Client: The target is a DUF6197 family protein from Methylocapsa sp. RX1, possibly just one domain of it: MTMIDERRIIEILSASSQLLQQKDWDKYAMARDKNGVACDLNNRNASFYCLSGALVTTWRMLDPANEDFYFKYFERMFSEVLIEKYNYDRTLTQWNDNVARSREDIVQLIHSVIGSIRAPVPPESGSCEQDSNFPTRRHLSGAAP
The binder is a 63-residue minibinder, and this is its starting sequence: MSELAKNANLNLRFYVLGMKSKEEIKSYAKYINKQLKKNGYKNSLSDEDIDEITKDVYEFKQR

Predicted complex (target, then binder):
């Protein structure tokens, strides 16, 4: 079965947030040891992670068999949220390295993605009253840089 | 493949969703290596690391 399991996706995202809060955050490498040296994700001394590193570390713990799917899925999901809510049209890794300033920024982005997954799917076209005759995004100007 | 190269390989898989060719992937691998050097990291990717990363990421993109 190849259907997306939302519970598993949220589980991975939540665990990634917890990992970054329990360990630490950095950039330009998925994981680093205590000396700041880039290391394999399974290194016992891994002490710092970027967003990408936290995601891969956690899905490998929870569901390693679907890794190829998770790379593509999370790239798309984060890109959508970054464009829509952060006005940023590049990848989650570039955002982590060049825009984020702290672990809190990463955690906030993760929670925004969780929120986007849990948003109700319209039961049919035009599900919400607010969007009946109303183009949803054109007013926000939240589109790309 | 060194730990740095394994790290970069995985990281680059998030970058390449829109890329169509080996040449584009290779350019991104070189860019990552340049950023490692620019930011003062002692480790860098060898040409063989970059070629191996490019091959592996291209194959990943195709599946």
């Amino acid at each position: 079965m190849t259907m997306i399991d939302e519970r598993r996706i949220i589980e991975i995202l939540s665990a990634s947030s917890q990992l970054l809060q329990q360990k630490d955050w950095d950039k330009y490498a998925m994981a680093r040891d205590k000396n700041g040296v880039a290391c394999d994700l399974n290194n016992r001394n891994a002490s710092f992670y970027c967003l990408s590193g936290a995601l891969v570390t956690t899905w490998r713990m929870l569901d390693p068999a679907n890794e190829d799917f998770y790379f593509k899925y999370f790239e798309r999901m984060f890109s959508e949220v970054l464009i829509e809510k952060y006005n940023y049209d590049r990848t989650l890794t570039q955002w982590n390295d060049n825009v984020a300033r702290s672990r809190e920024d990463i955690v906030q982005l993760i929670h925004s993605v969780i929120g986007s997954i849990r948003a109700p799917v319209p039961p049919e076209s035009g599900s919400c009253e607010q969007d009946s005759n109303f183009p949803t995004r054109r007013h926000l100007s939240g589109a790309a840089p | 493949m060194s730990e740095l190269a394994k790290n970069a390989n995985l990281n680059l898989r998030f970058y390449v969703l829109g890329m169509k060719s080996k040449e584009e992937i290779k350019s991104y691998a070189k860019y990552i290596n340049k950023q490692l050097k620019k930011n003062g990291y002692k480790n860098s990717l060898s040409d063989e690391d970059i070629d191996e990363i490019t091959k592996d990421v291209y194959e990943f993109k195709q599946r």
What does the binding site look like, and how does this design sit on it?

Consultant: The site combines target helices with a strand and loops running from K27 to N43. It offers greasy and aromatic surface (V56, W59, F71, M30), exposed backbone around M30 and C39, and several acids, including D40, D68, E75 and D97. The binder's first helix covers most of it. There, N7 hydrogen-bonds to the backbone of target M30 and C39, F14 sits among S52, V56, W59, F71, E75 and L92, and N11 meets M30 and T93. Near the other end of the chain, F60 lies against D68, F71 and K72, while R63 forms a salt bridge with D68. The structures are models, and every shift in binding discussed here is a computed prediction that no experiment has confirmed. "The parent" means the best design so far, so a substitution stays only if its variant outranks the parent.

Client: Begin with Y28F, on the binder's second helix. Y28 only grazes target Q94. What happens when it loses its hydroxyl?

Consultant: The variant comes out far behind the parent in the prediction, so Y28 stays. The model gives no reliable placement for the variant, which leaves its new contacts unreadable. The substitution removes one polar group from a residue that has little contact to begin with, and that alone doesn't explain so large a drop.

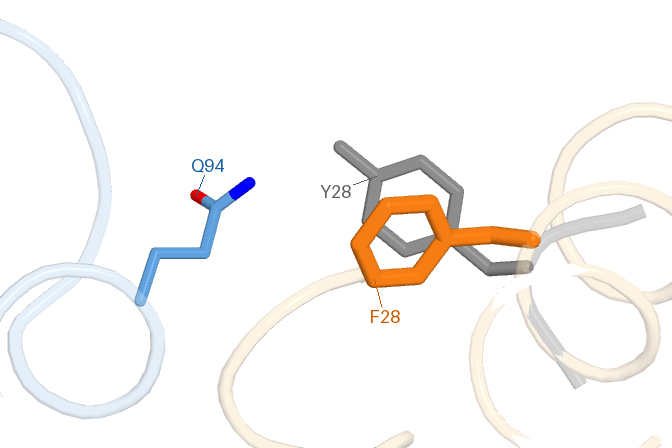
Binder Y28F laid onto the earlier design's pose, with the old side chain gray, the new one orange and target Q94 blue. Throughout, dashed lines are the polar contacts of just the one model drawn; a bond that most other predictions lack is treated as absent in the text.

Client: Now N7W, on the first helix. N7 hydrogen-bonds to the backbone of target M30 and C39 and rests against M30. Can a large aromatic take over?

Consultant: It underperforms the parent in silico, and N7 is kept. Again the variant has no dependable pose, so its contacts can't be compared. A likely reason is that tryptophan is much bulkier than asparagine and lacks the amide that serves the target's backbone here.

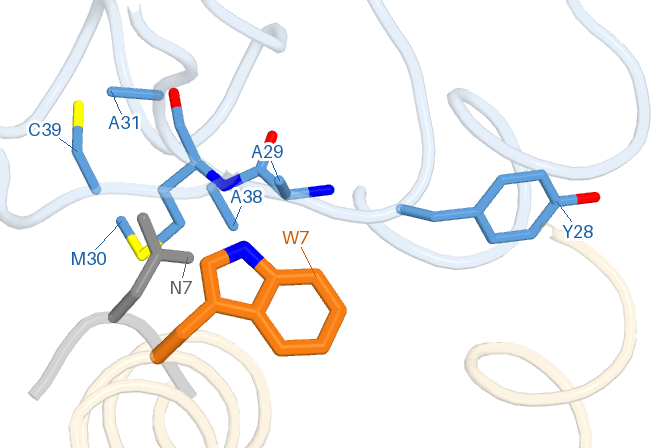
Binder N7W beside target residues Y28, A29, M30, A31, A38 and C39.

Client: Next is E3K, near the start of the first helix. E3 touches target C39 and D40 and hydrogen-bonds to the backbone of D40. What does reversing its charge do?

Consultant: The variant ranks level with the parent, so the substitution is not carried forward. K3 keeps only a light touch on D40. Elsewhere, binder Y15 gains hydrogen bonds to D97 and to the backbone of T93, and L17 reaches K72. Those gains may offset what position 3 gives up.

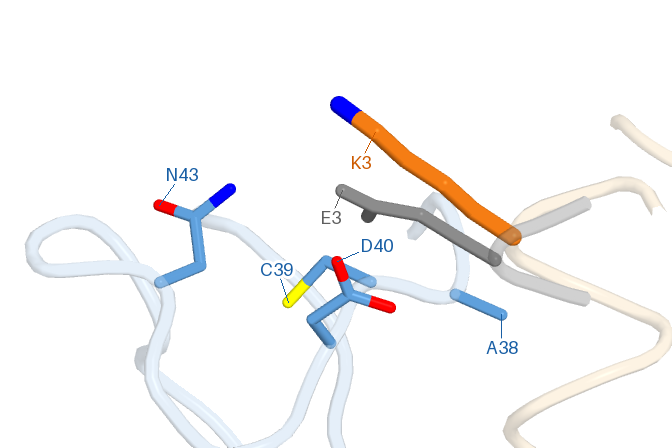
Binder E3K beside target residues A38, C39, D40 and N43.

Client: K61R, on the third helix, keeps the positive charge. K61 has no steady contact with the target. Does the swap matter?

Consultant: It comes out behind in the prediction, and K61 stays. The variant's pose is too uncertain to interpret, and K61 has no contact to lose. Nothing in the interface accounts for the result.

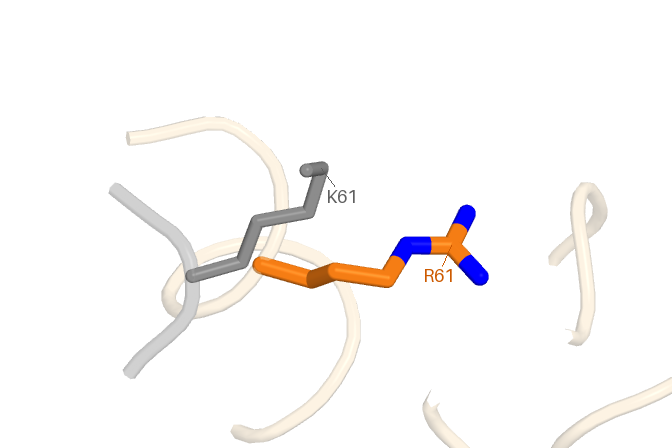
Binder K61R, with no target residue close enough to be drawn.

Client: Now N11K, in the middle of the first helix. N11 sits against target M30 and T93 and hydrogen-bonds to T93. What does a longer, charged side chain do?

Consultant: This variant comes out far ahead of the parent in the prediction, so K11 is carried forward. K11 still meets M30 and T93, though the hydrogen bond to T93 gives way to one with the backbone of target Y28. It also lies against Y28 and forms a salt bridge with D97. Nearby, K6 reaches D40 and L10 reaches L41 and R60, while E3 loses C39. The simplest inference is that a positive charge suits a spot beside an acid.

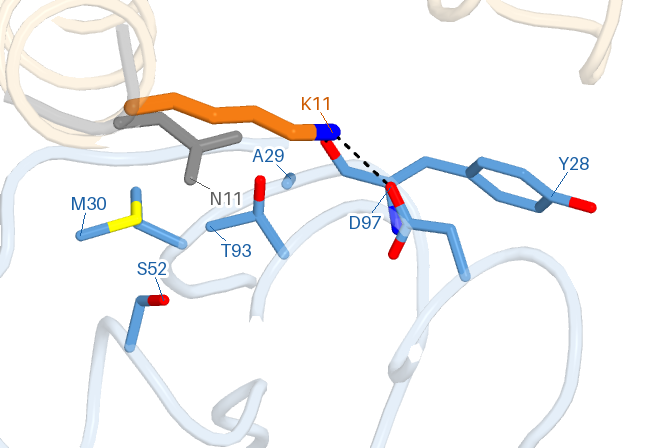
Binder N11K beside target residues Y28, A29, M30, S52, T93 and D97.

Client: With K11 in the parent, consider G18F, at the end of the first helix. G18 has no side chain and no steady contact. What does a phenylalanine add?

Consultant: The variant outperforms the parent in silico, and F18 is carried forward. F18 covers target D89, R90 and T91, which glycine leaves alone. L10 also gains F71, and the backbones of V16 and L17 now hydrogen-bond to E75. In exchange, N7 loses A29, K11 loses its packing on Y28, and L17 loses K72. The added nonpolar surface probably helps, though the shifts along the helix may contribute too.

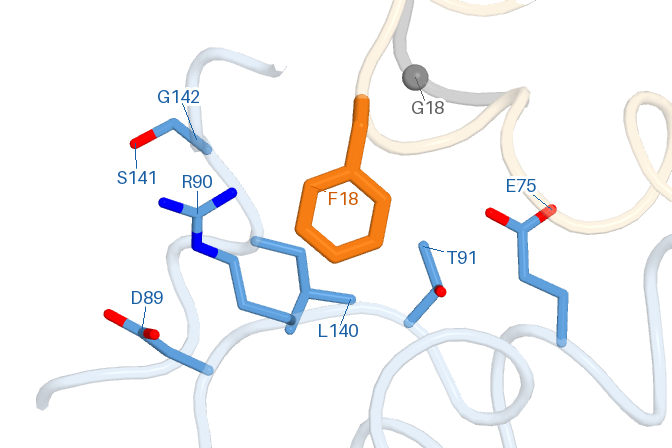
Binder G18F beside target residues E75, D89, R90, T91, L140, S141 and G142.

Client: N39H, at the end of the second helix, is next. N39 lightly touches target Y28 and R32. Does a ring do better there?

Consultant: It ranks about even with the parent, so N39 remains. H39 settles more firmly against Y28 but no longer touches R32. Elsewhere E3 gains C39, N7 gains A29 and F14 gains M30. An aromatic ring is a reasonable partner for a tyrosine, yet the prediction shows no overall benefit.

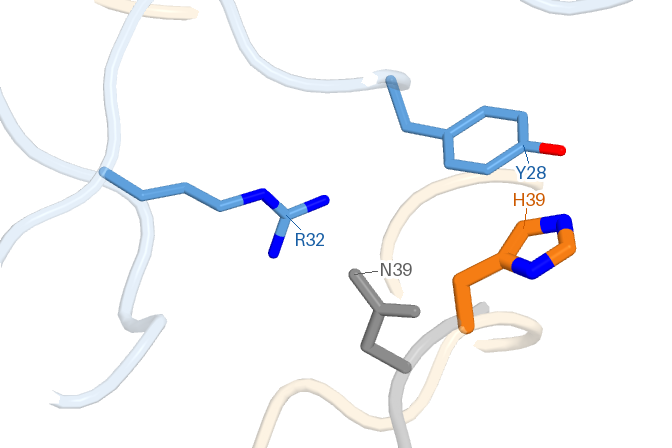
Binder N39H beside target residues Y28 and R32.

Client: Back to binder position 28, this time with Y28Q. The tyrosine still only brushes target Q94. Will a polar, non-aromatic side chain serve?

Consultant: This one comes out behind the parent, and Y28 stays. Q28 has no steady contact with the target, although E3 gains C39 and N7 gains A29. Losing the aromatic ring may matter, but so slight a contact is thin evidence for that.

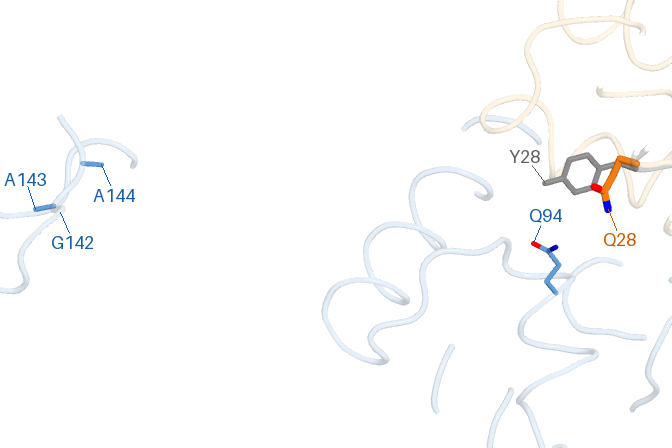
Binder Y28Q beside target residues Q94, G142, A143 and A144.

Client: L10F enlarges a greasy residue on the first helix. L10 touches target M30, L41, R60 and F71. Does more surface help?

Consultant: No: the variant falls far behind the parent in the prediction, and L10 is kept. F10 touches the same four target residues, and K6 even gains a salt bridge with D40, so the contacts don't explain the drop. The larger ring may simply fit less well, but that is a guess from size alone.

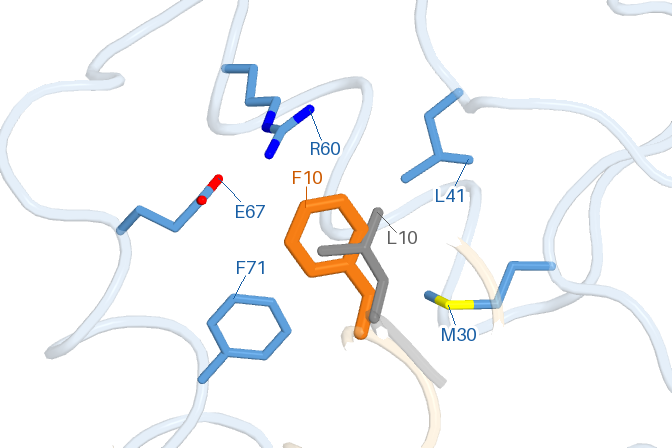
Binder L10F beside target residues M30, L41, R60, E67 and F71.

Client: R63S changes the last residue of the chain. R63 has a salt bridge to target D68, and its backbone hydrogen-bonds to K72. What remains with serine?

Consultant: The variant underperforms in silico, so R63 stays. The backbone hydrogen bond to K72 survives, but the salt bridge is gone because serine carries no charge. Y41 trades V37 for A29, and E3 gains C39. Losing the charge pairing with D68 is the likeliest reason.

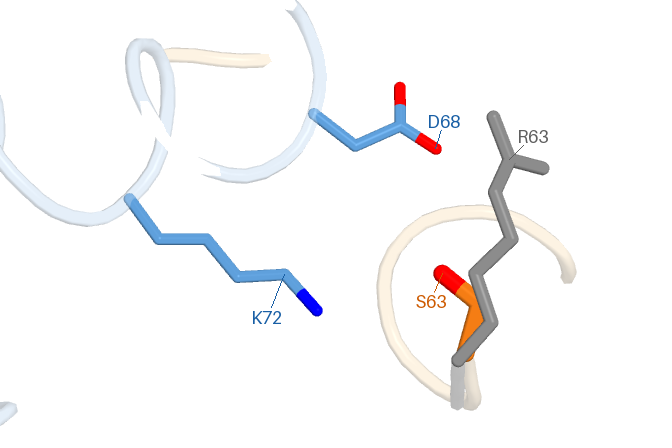
Binder R63S beside target residues D68 and K72.

Client: L4I moves a branch within a side chain of the same size, near the start of the first helix. L4 just grazes target A38. Is that enough to change anything?

Consultant: It comes out ahead of the parent in the prediction, and I4 is carried forward. I4 sits properly against A38. Farther along, N39 gains a hydrogen bond to the backbone of K27, and N43 gains two, to the backbone of G36 and A38, while Y41 loses V37. Isoleucine's shape may suit A38 better, but the new hydrogen bonds could account for part of the gain.

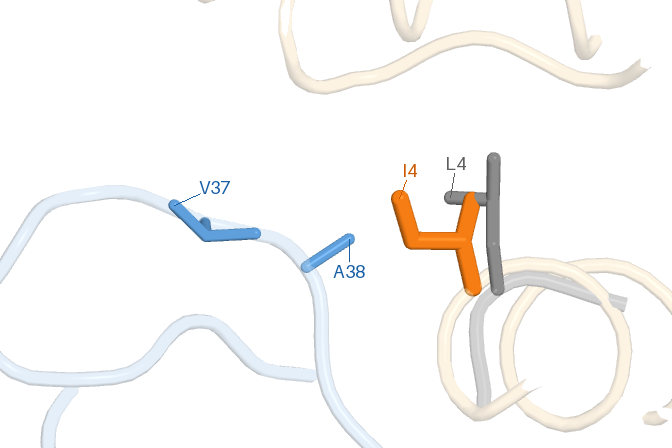
Binder L4I beside target residues V37 and A38.

Client: And I4H, at the same position in the new parent? I4 now rests on target A38. Does a polar ring hold that contact?

Consultant: The variant comes out behind, and I4 stays. H4 only skims A38. The binder also loses K6's contact with D40, Y31's hydrogen bond to N98 and L36's contact with A29. A more polar side chain is probably a poorer match for alanine, though the other losses may count as well.

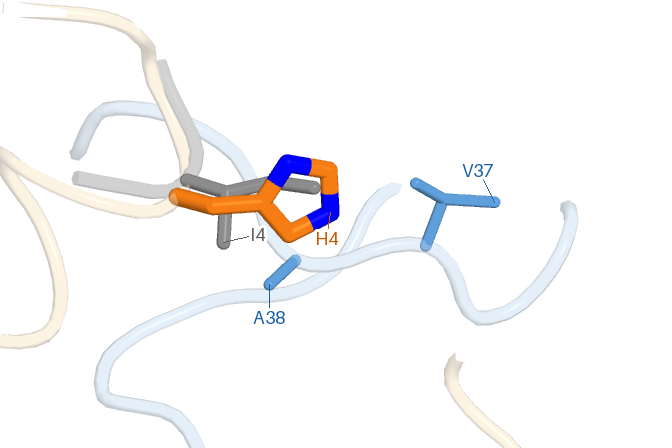
Binder I4H beside target residues V37 and A38.

Client: Y28F again, now on a parent that carries I4, K11 and F18. Binder Y28 has no steady contact here. Does the substitution behave as it does on the starting design?

Consultant: It doesn't. Here it is on a par with the parent, so Y28 remains. F28 lightly touches Q94. Around it, Y41 gains hydrogen bonds to D26 and to the backbone of K27, and L36 gains target Y28. Against that, Y31 loses its hydrogen bond to N98, N39 loses the one to K27, and K38 loses Y28. These exchanges may balance out, and the effect of this substitution clearly depends on its background.

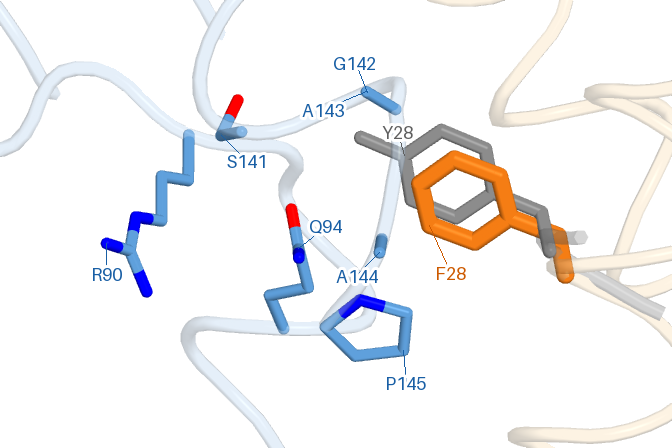
Binder Y28F beside target residues R90, Q94, S141, G142, A143, A144 and P145.

Client: N7S shortens a polar side chain. In this parent, N7 hydrogen-bonds to the backbone of target M30, A31 and C39. How much does serine keep?

Consultant: The variant drops far behind the parent in the prediction, and N7 is retained. S7 keeps only the hydrogen bond to M30 and its packing there, losing A31 and C39. E3 also loses N43, K6 loses D40 and L36 loses A29, while Y41 gains R32. Serine is probably too short to serve all three backbone partners.

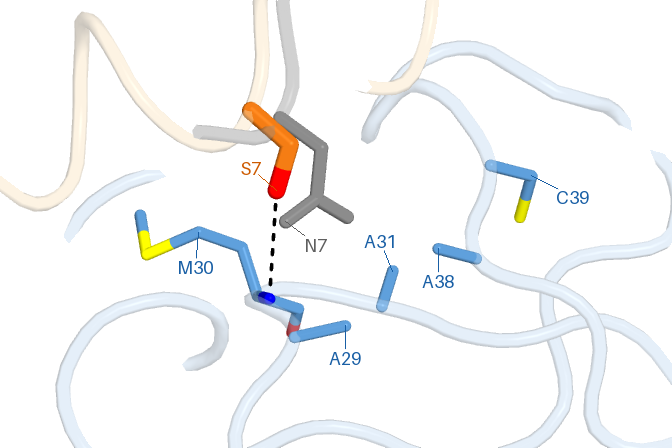
Binder N7S beside target residues A29, M30, A31, A38 and C39.

Client: K11F puts a ring where the lysine is. K11 touches target M30 and T93, hydrogen-bonds to the backbone of Y28 and pairs with D97. Can greasy contact replace that?

Consultant: It underperforms the parent by a wide margin in silico, so K11 stays. F11 touches Y28, A29, M30 and T93, so it packs on more residues than K11 does. But the salt bridge and the hydrogen bond disappear, and so do E3's hydrogen bond to N43 and two contacts from F14 and Y15 to T93. The inference is that charge and polarity count for more here than extra packing.

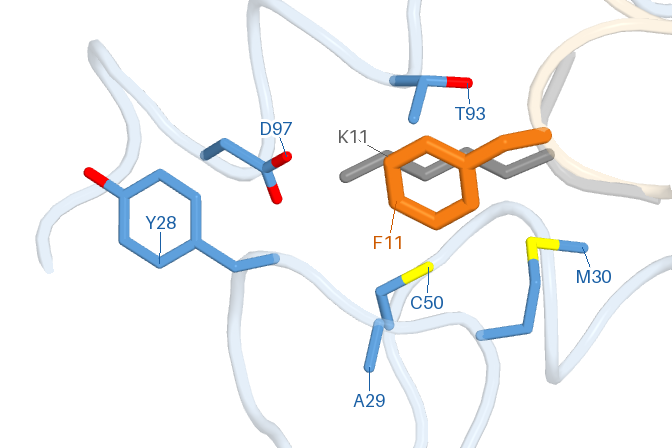
Binder K11F beside target residues Y28, A29, M30, C50, T93 and D97.

Client: K11E keeps a charge at that position but flips its sign. What does D97 make of it?

Consultant: This variant is also far behind the parent, and K11 is retained. E11 still touches M30 and T93, but it puts a negative charge close to D97 and loses the hydrogen bond to Y28. E3 loses its hydrogen bonds to N43 and the backbone of D40, and I4 loses A38, while F14 gains L55. Repulsion between like charges is the plain inference.

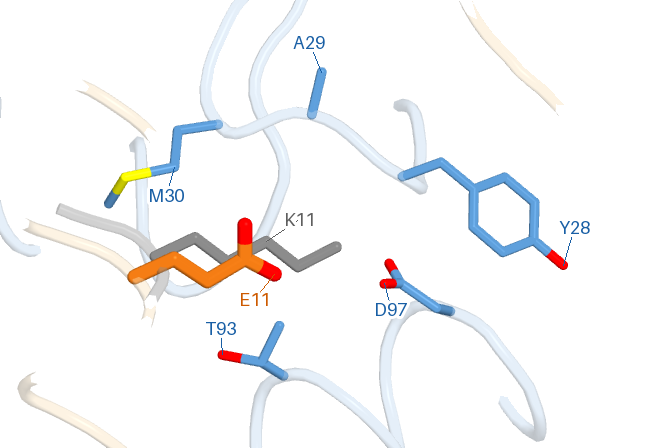
Binder K11E beside target residues Y28, A29, M30, T93 and D97.

Client: I4V trims the isoleucine that rests on target A38. Is the smaller side chain enough?

Consultant: The variant is neither ahead nor behind, so I4 stays. V4 keeps the contact with A38, and the one listed loss is Y31's hydrogen bond to N98. Both side chains are branched and nonpolar, which probably explains why they rank alike.

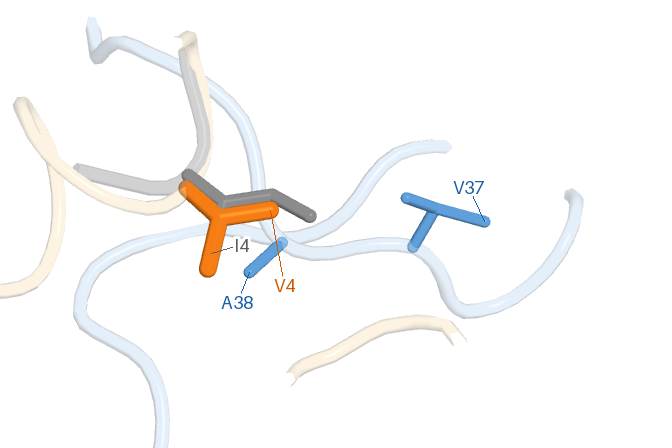
Binder I4V beside target residues V37 and A38.

Client: Which design ends up on top, and how does it compare with the start?

Consultant: The overall best is the parent carrying L4I, N11K and G18F, predicted to be far ahead of the starting design: MSEIAKNANLKLRFYVLFMKSKEEIKSYAKYINKQLKKNGYKNSLSDEDIDEITKDVYEFKQR

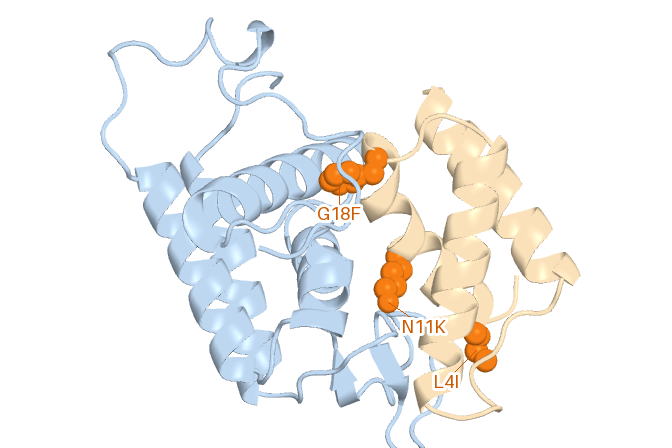
The whole final complex, with the target pale blue, the binder pale orange and the side chains that differ from the start as orange spheres.

Client: So what does this target want from a binder?

Consultant: The predictions favor a first helix that carries most of the interface, with a different kind of side chain at each key position. Position 11 wants a positive charge near D97: lysine ranks far above asparagine, phenylalanine and glutamate. Position 7 wants asparagine, whose side chain hydrogen-bonds to the backbone of M30, A31 and C39. Serine and tryptophan both rank lower.

Nonpolar positions are particular about shape. At position 4, against A38, isoleucine and valine rank alike, while leucine and histidine fall behind isoleucine. At position 10, leucine is favored over phenylalanine, for reasons the contacts don't show. At position 18, phenylalanine beats glycine by covering R90 and T91, but no other side chain is tried there. F14 and F60 supply much of the remaining greasy contact, though neither is tested by substitution.

At the end of the chain, arginine at position 63 is favored for its pairing with D68. Positions 3 and 39 look more tolerant, with one substitution each ranking level. Position 28 is less clear: glutamine falls behind, and phenylalanine ranks far behind or level depending on the background. Keeping K61 is also favored, without a visible reason.

What to avoid, then, is a negative or purely greasy side chain beside D97, a side chain at position 7 that can't serve the target's backbone, and the assumption that a bigger side chain or a longer list of contacts means a better predicted binder.